Biochemist: This site on a DUF4298 domain-containing protein from Pasteurellaceae is mostly helical, with aromatic rings lying among many carboxylates. How does an antibody Fv cover a surface that is both greasy and acidic?

The target is: MQSKIQQAQDNYGRLLELQKKLADSIKDWQEAAKLAKELETFYQQPEWIELHDNSDSYAIDTKGNFSVLSEDAIWNALWEQKELAGEVADIAINILRNK

The starting Fv is: VH: QVQLVQSGAEVKKPGASVKVSCKASGYTLGDAAIHWVRQAPGQGLEWMGRIIIENGLTKYAPRLQDRVTMTRDTSTSTVYMELSSLRSEDTAVYYCARFRGPRGRSTAYWGQGTTVTVSS VL: DVVMTQSPLSLPVTLGQPASISCKSSQSLEDFLDRTLFNWFQQRPGQSPRRLIYEVSKRDSGVPDRFSGSGSGTDFTLKISRVEAEDVGVYYCMQAAQSPFTFGQGTRLEIK

Co-folded model of the target and the binder:
Amino acid sequence: MQSKIQQAQDNYGRLLELQKKLADSIKDWQEAAKLAKELETFYQQPEWIELHDNSDSYAIDTKGNFSVLSEDAIWNALWEQKELAGEVADIAINILRNK
Amino acid sequence: QVQLVQSGAEVKKPGASVKVSCKASGYTLGDAAIHWVRQAPGQGLEWMGRIIIENGLTKYAPRLQDRVTMTRDTSTSTVYMELSSLRSEDTAVYYCARFRGPRGRSTAYWGQGTTVTVSS
Amino acid sequence: DVVMTQSPLSLPVTLGQPASISCKSSQSLEDFLDRTLFNWFQQRPGQSPRRLIYEVSKRDSGVPDRFSGSGSGTDFTLKISRVEAEDVGVYYCMQAAQSPFTFGQGTRLEIK
């Protein structure tokens, strides 16, 4: 009984710590969603193909990332955002359904 | 010419692991997501998963996720696929491939394939 | 998992005649960008696969215009207007709308 109480106490402490981190990340999720929508709009514009074809005409500071005019950079980021959101949604649904 | 070059054929015993490499020849891998697809003898194609080069994030086919690991080494422009706990059913040709996004102009690239034979 | 079902699995064709391959998905293939991520691949004997068609109907670079793709929703078709000797091989449909990406069983095209 004593060891079961101590284990529950330790588990409780870990849960509180993780909940604080998860709560802090909500703003990051909201900002990421906004950025993804803005990048989707940019990527889908009819002119993007011409921007891509003429990418050498632009001096862009990519700050160590691939150019938003490269073939796959935005597509990969949008796909990853969707997949991460799906994983989080599945976890959240399971929690709400007590699974 | 730009191409994906894979490591050579492997013969393994059941229970072992295999690690196949895929290196971009003549350029860096760039912004690619590299996919792995295998084909058992006389059979169709099976998607195993993919790795995004820029951030190293992976997605695996659910039936393989407990046995497959994909990694990359950006300094050598190489991605790796490791399959553990090999079974005779894992005998196949393993391909790496770059599929372009919906707005890219490049054609898809496939590696030459790596034959992995699992036998006792 | 999305199941991709091809028919026929074996397709003998006379040179110069048309060929048609059907692929049906177990669910709609729309994605978040309103694109249908559906592809056709060709694998010639002894070779790696090659993409012929992406986004249902768009021919990849270097693919002859005798190849055409069509379809929507769950029903997709690859057509070859006039089969040539170099068209021998196995044709696969693939969906990339959701993980895991899945292929049809393949259609073996042969000259009779």

Structural biologist: The structures and binding outcomes here all come from computation, and none is measured. H: and L: mark the antibody's heavy and light chains, and unprefixed residues are the target's. Numbering is sequential along each chain.

Biochemist: What does H:R103I, in CDR-H3, do?

Structural biologist: It underperforms in silico. H:Arg103 hydrogen-bonds to the backbone of Tyr43, Gln44 and Gln45 and lies against Tyr43, Trp48 and Ile49. An isoleucine side chain cannot donate those bonds, but the mutant has no reliable pose, so the cause is uncertain.

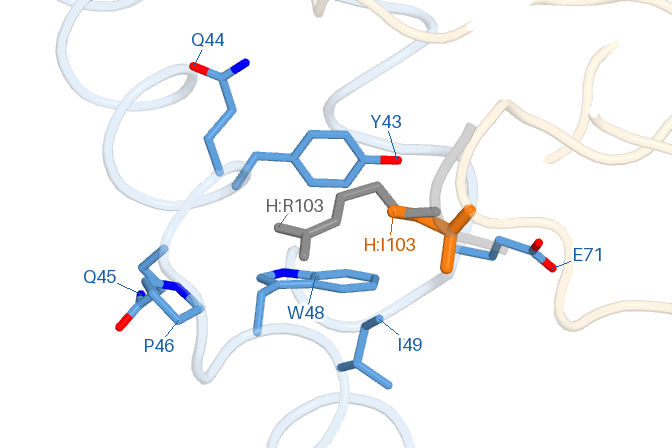
H:R103I near Tyr43, Trp48 and Ile49, with the old side chain gray, the new one orange and target residues blue. Each close-up shows one of several predicted models, with close polar atoms joined by dashes; the text follows the consensus of the predictions, so the two can differ.

Biochemist: And L:A96I, in CDR-L3?

Structural biologist: That comes out behind in the prediction. L:Ala96 only grazes Trp79, and the mutant cannot be placed confidently, so contacts offer no explanation.

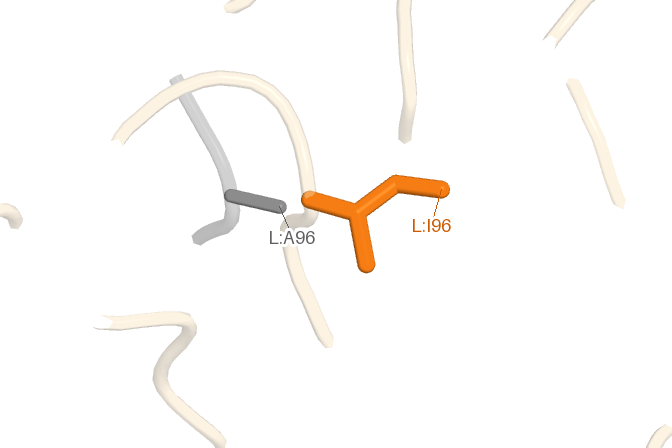
L:A96I, with no target residue near enough to draw.

Biochemist: What about H:R105S, in CDR-H3?

Structural biologist: It also underperforms. H:Arg105 makes a salt bridge with Asp53 and a backbone hydrogen bond to Glu71. The mutant's pose is uncertain, but short, neutral serine presumably gives up a useful charge pair.

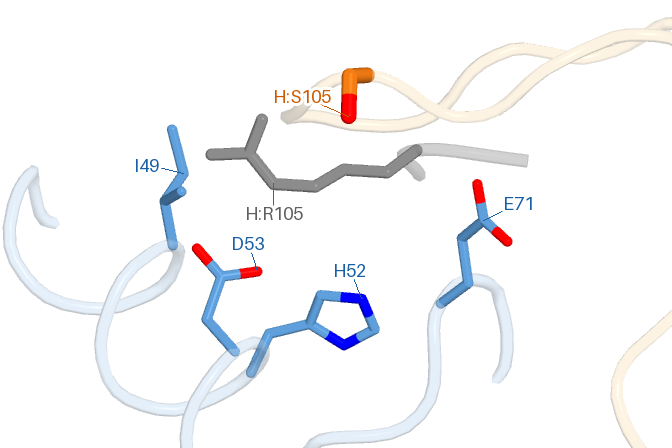
H:R105S beside Asp53 and Glu71.

Biochemist: Suppose H:R105G comes with L:F32P, in CDR-L1?

Structural biologist: The pair falls behind the parent sequence, with no dependable pose. Besides the arginine, it removes a ring that rests on Trp75, Leu78, Trp79 and Lys82. Glycine and proline could also reshape the loops, and neither mutation can be blamed alone.

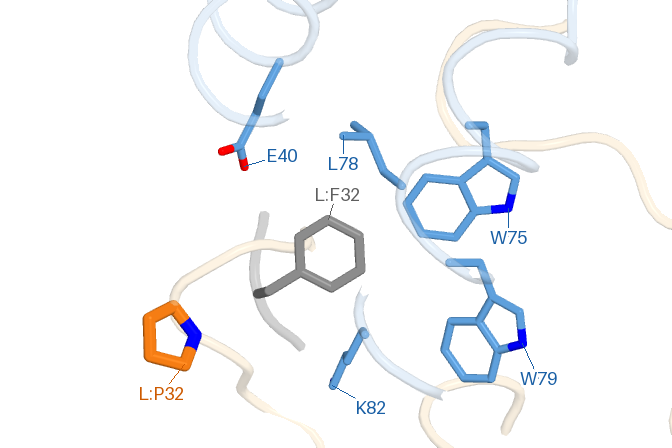
L:F32P near Trp75, Leu78, Trp79 and Lys82.

Biochemist: How does H:D31A, in CDR-H1, fare?

Structural biologist: It comes out ahead in the prediction and becomes the parent sequence. H:Asp31 hydrogen-bonds to Ser70 and the backbone of Glu71 and Asp72, but holds its negative charge close to that of Asp72. Alanine sits against Phe66 and Ala73 and keeps the backbone bond to Asn76. Relief from repulsion probably outweighs the lost bonds.

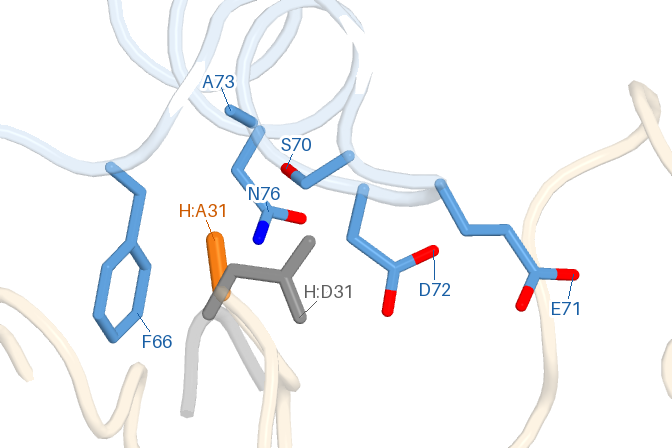
H:D31A among Phe66, Asp72, Ala73 and Asn76.

Biochemist: What happens with L:L33F, in CDR-L1, plus L:A96W?

Structural biologist: This mutant underperforms in silico. L:Leu33 nestles against Glu40, Tyr43, Trp75 and Leu78. Phenylalanine keeps those neighbours but loses a backbone bond to Gln44. L:Trp96 reaches Trp75, while the hydrogen bond from L:Ser99 to Glu83 disappears. The added bulk may disturb polar contacts, though either mutation could be responsible.

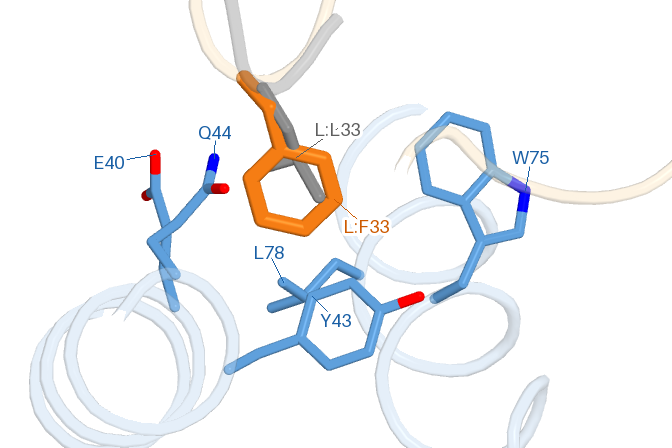
L:L33F with Glu40, Tyr43, Gln44, Trp75 and Leu78.

Biochemist: And L:A96S?

Structural biologist: It comes out far behind, with no trustworthy pose. Alanine's faint contact with Trp79 does not explain so large a drop. Since isoleucine also underperforms, the loop itself may need something both small and nonpolar here.

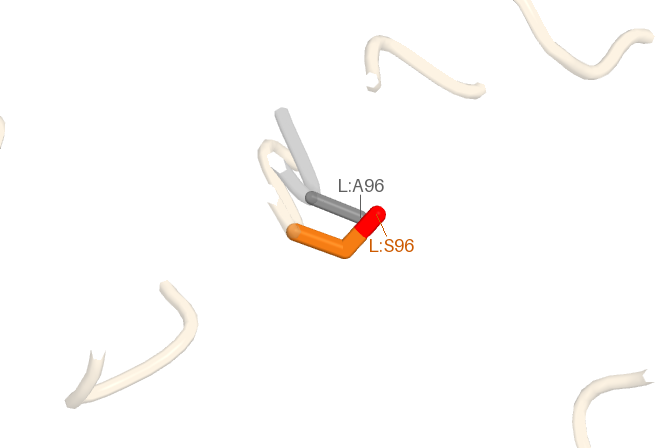
L:A96S, without any target residue in drawing range.

Biochemist: What about L:F32I together with L:S99K, in CDR-L3?

Structural biologist: The prediction puts it behind. L:Lys99 replaces the hydrogen bond to Glu83 with a salt bridge, but L:Ile32 holds no steady contact, and L:Leu33 leaves Glu40 and Tyr43. Losing the aromatic packing may cost more than the charge pair returns, although the two effects are not separated.

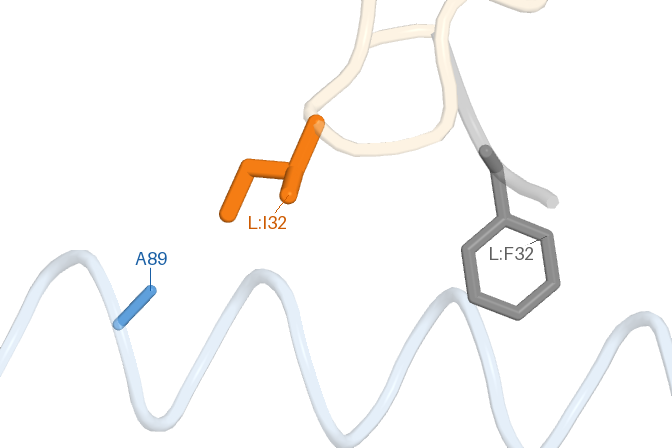
L:F32I near Ala89, with the old binder laid onto the new pose.

Biochemist: How does L:S99E do?

Structural biologist: It underperforms the parent sequence. Glutamate touches Trp79, but puts a negative charge beside Glu83, where serine makes a hydrogen bond. Repulsion is the likely cost.

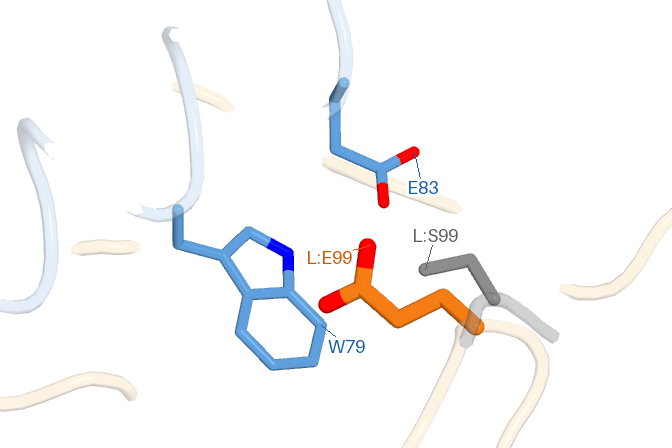
L:S99E beside Trp79 and Glu83.

Biochemist: What comes of H:G101H with H:P102L, in CDR-H3?

Structural biologist: Together they outperform the parent sequence in silico, and both are kept. Glycine only brushes Glu71 and Asp72, whereas histidine lies against Trp75 and hydrogen-bonds to it. Proline rests on Trp75, while leucine reaches Trp48, Ile49, His52 and Glu71, and H:Arg103 gives up its packing on Tyr43 and Trp48. The loop seems to cover the hydrophobic surface better, but the credit belongs to the pair.

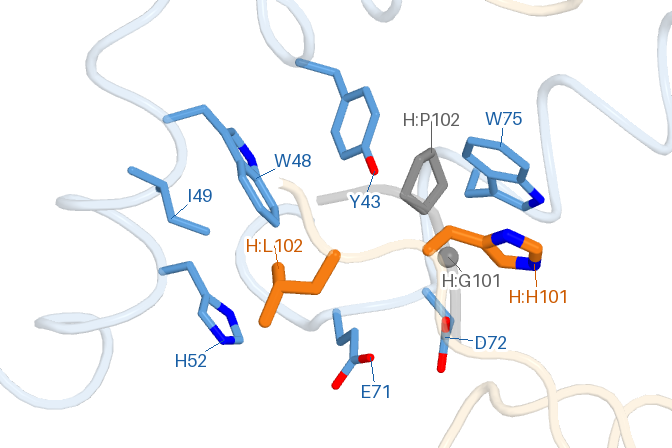
H:G101H and H:P102L with Trp48, Ile49, His52 and Trp75.

Biochemist: And L:A97R, in CDR-L3?

Structural biologist: That lands far behind in the prediction. The backbone of L:Ala97 hydrogen-bonds to Lys82. Arginine loses that bond, merely skims Trp79 and finds no acidic partner. The light chain's bonds to Gln44 and Glu83 go too, suggesting that the long side chain unsettles its fit.

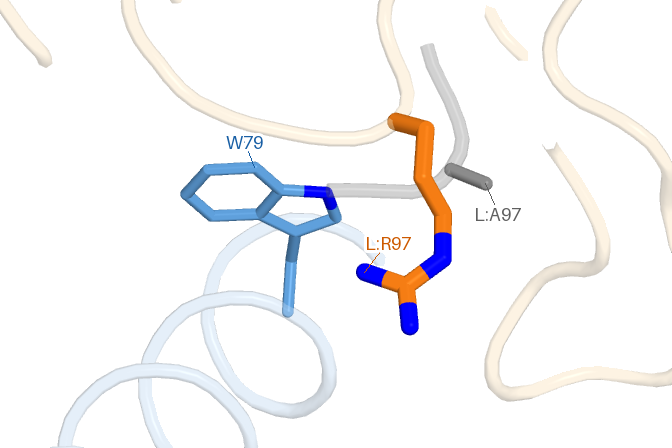
L:A97R near Trp79.

Biochemist: What does L:L33H do?

Structural biologist: It underperforms by a wide margin. Histidine gains a hydrogen bond to Glu40 and still touches Leu78, but loses Tyr43, Trp75 and the backbone bond to Gln44. A polar ring is apparently a poor substitute for leucine against these aromatics.

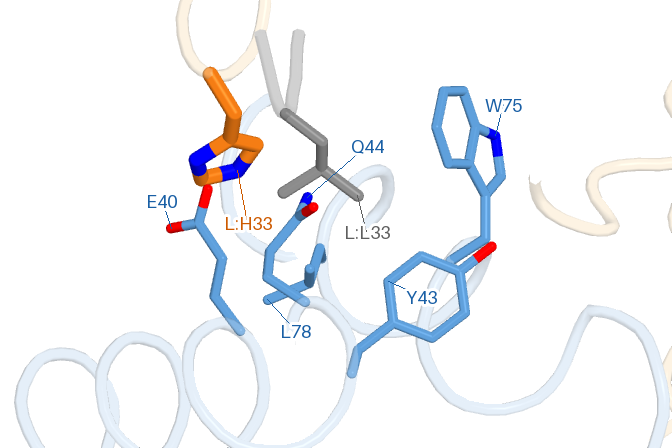
L:L33H among Glu40, Tyr43, Trp75 and Leu78.

Biochemist: How about H:A31F with H:R105N?

Structural biologist: This mutant comes out behind. Despite its size, phenylalanine hardly meets Phe66 and lacks alanine's backbone bond to Asn76. Asparagine drops the Asp53 salt bridge and makes no lasting contact. Either loss could account for the result.

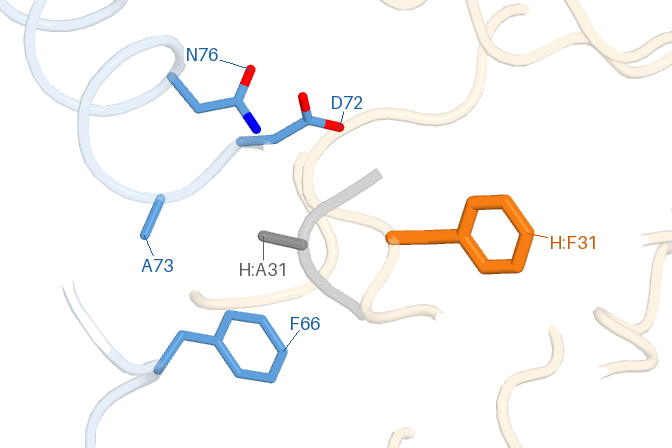
H:A31F near Phe66 and Asn76.

Biochemist: And H:R103P?

Structural biologist: It comes out about level, so the parent sequence stays. Proline gives up arginine's bonds to the backbone of Tyr43, Gln44 and Gln45 and leans on Trp48 instead. Those bonds therefore look dispensable in this loop. Isoleucine's poorer showing may reflect its shape or the different parent sequence.

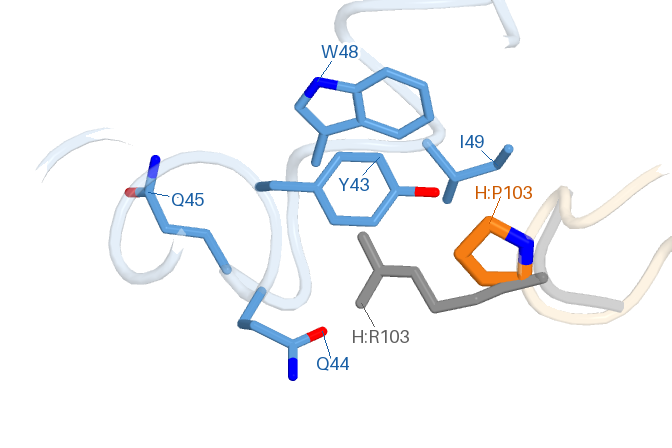
H:R103P with Tyr43, Gln44, Gln45 and Trp48.

Biochemist: What about H:R100S, also in CDR-H3?

Structural biologist: It outperforms in silico and is carried forward. Arginine's salt bridge with Glu71 gives way to a hydrogen bond and close packing from serine. H:His101 gains a backbone bond to Asp72, while H:Arg98 loses its salt bridge there. The smaller residue may let the loop settle more snugly.

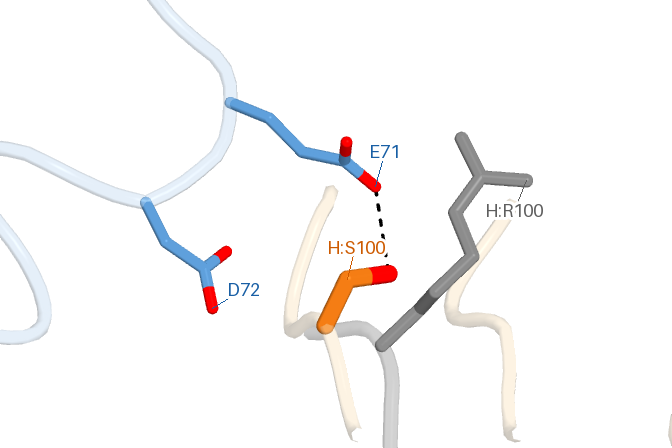
H:R100S beside Glu71 and Asp72.

Biochemist: Which design is best overall?

Structural biologist: The one carrying H:D31A, H:R100S, H:G101H and H:P102L. It comes out far ahead of the start in the prediction, with a moderately confident interface.

Its sequence is: VH: QVQLVQSGAEVKKPGASVKVSCKASGYTLGAAAIHWVRQAPGQGLEWMGRIIIENGLTKYAPRLQDRVTMTRDTSTSTVYMELSSLRSEDTAVYYCARFSHLRGRSTAYWGQGTTVTVSS VL: DVVMTQSPLSLPVTLGQPASISCKSSQSLEDFLDRTLFNWFQQRPGQSPRRLIYEVSKRDSGVPDRFSGSGSGTDFTLKISRVEAEDVGVYYCMQAAQSPFTFGQGTRLEIK

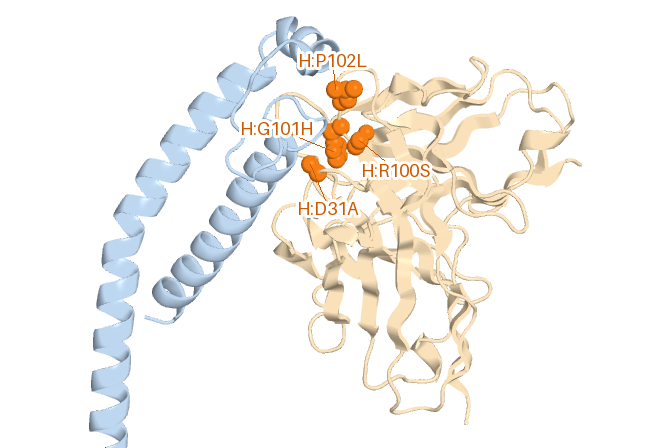
The whole final complex, with the target pale blue, the binder pale orange and side chains that differ from the start as orange spheres.

Biochemist: So what does this target want from a binder?

Structural biologist: The predictions favor hydrophobic cover for Trp75, Leu78 and Trp79, supplied by aromatic L:Phe32 and aliphatic L:Leu33 with help from L:Leu37 and L:Phe101. In CDR-H3, they favor H:His101 against Trp75 together with H:Leu102 against Trp48 and His52.

Around that core, positive charges meet specific carboxylates: H:Arg105 pairs with Asp53, H:Arg98 with Glu71, H:Arg50 with Glu80 and Glu83, and H:Lys59 with Glu87, though only the first is probed by mutation. Small residues are preferred at H:Ala31, H:Ser100, L:Ala96 and L:Ala97, and L:Ser99 offers a neutral hydrogen bond to Glu83.

The predictions disfavor carboxylates beside Asp72 or Glu83, histidine in place of L:Leu33, and extra bulk at the CDR-L3 alanines. Even on this acidic surface, they favor positive charge only where the side chain also fits.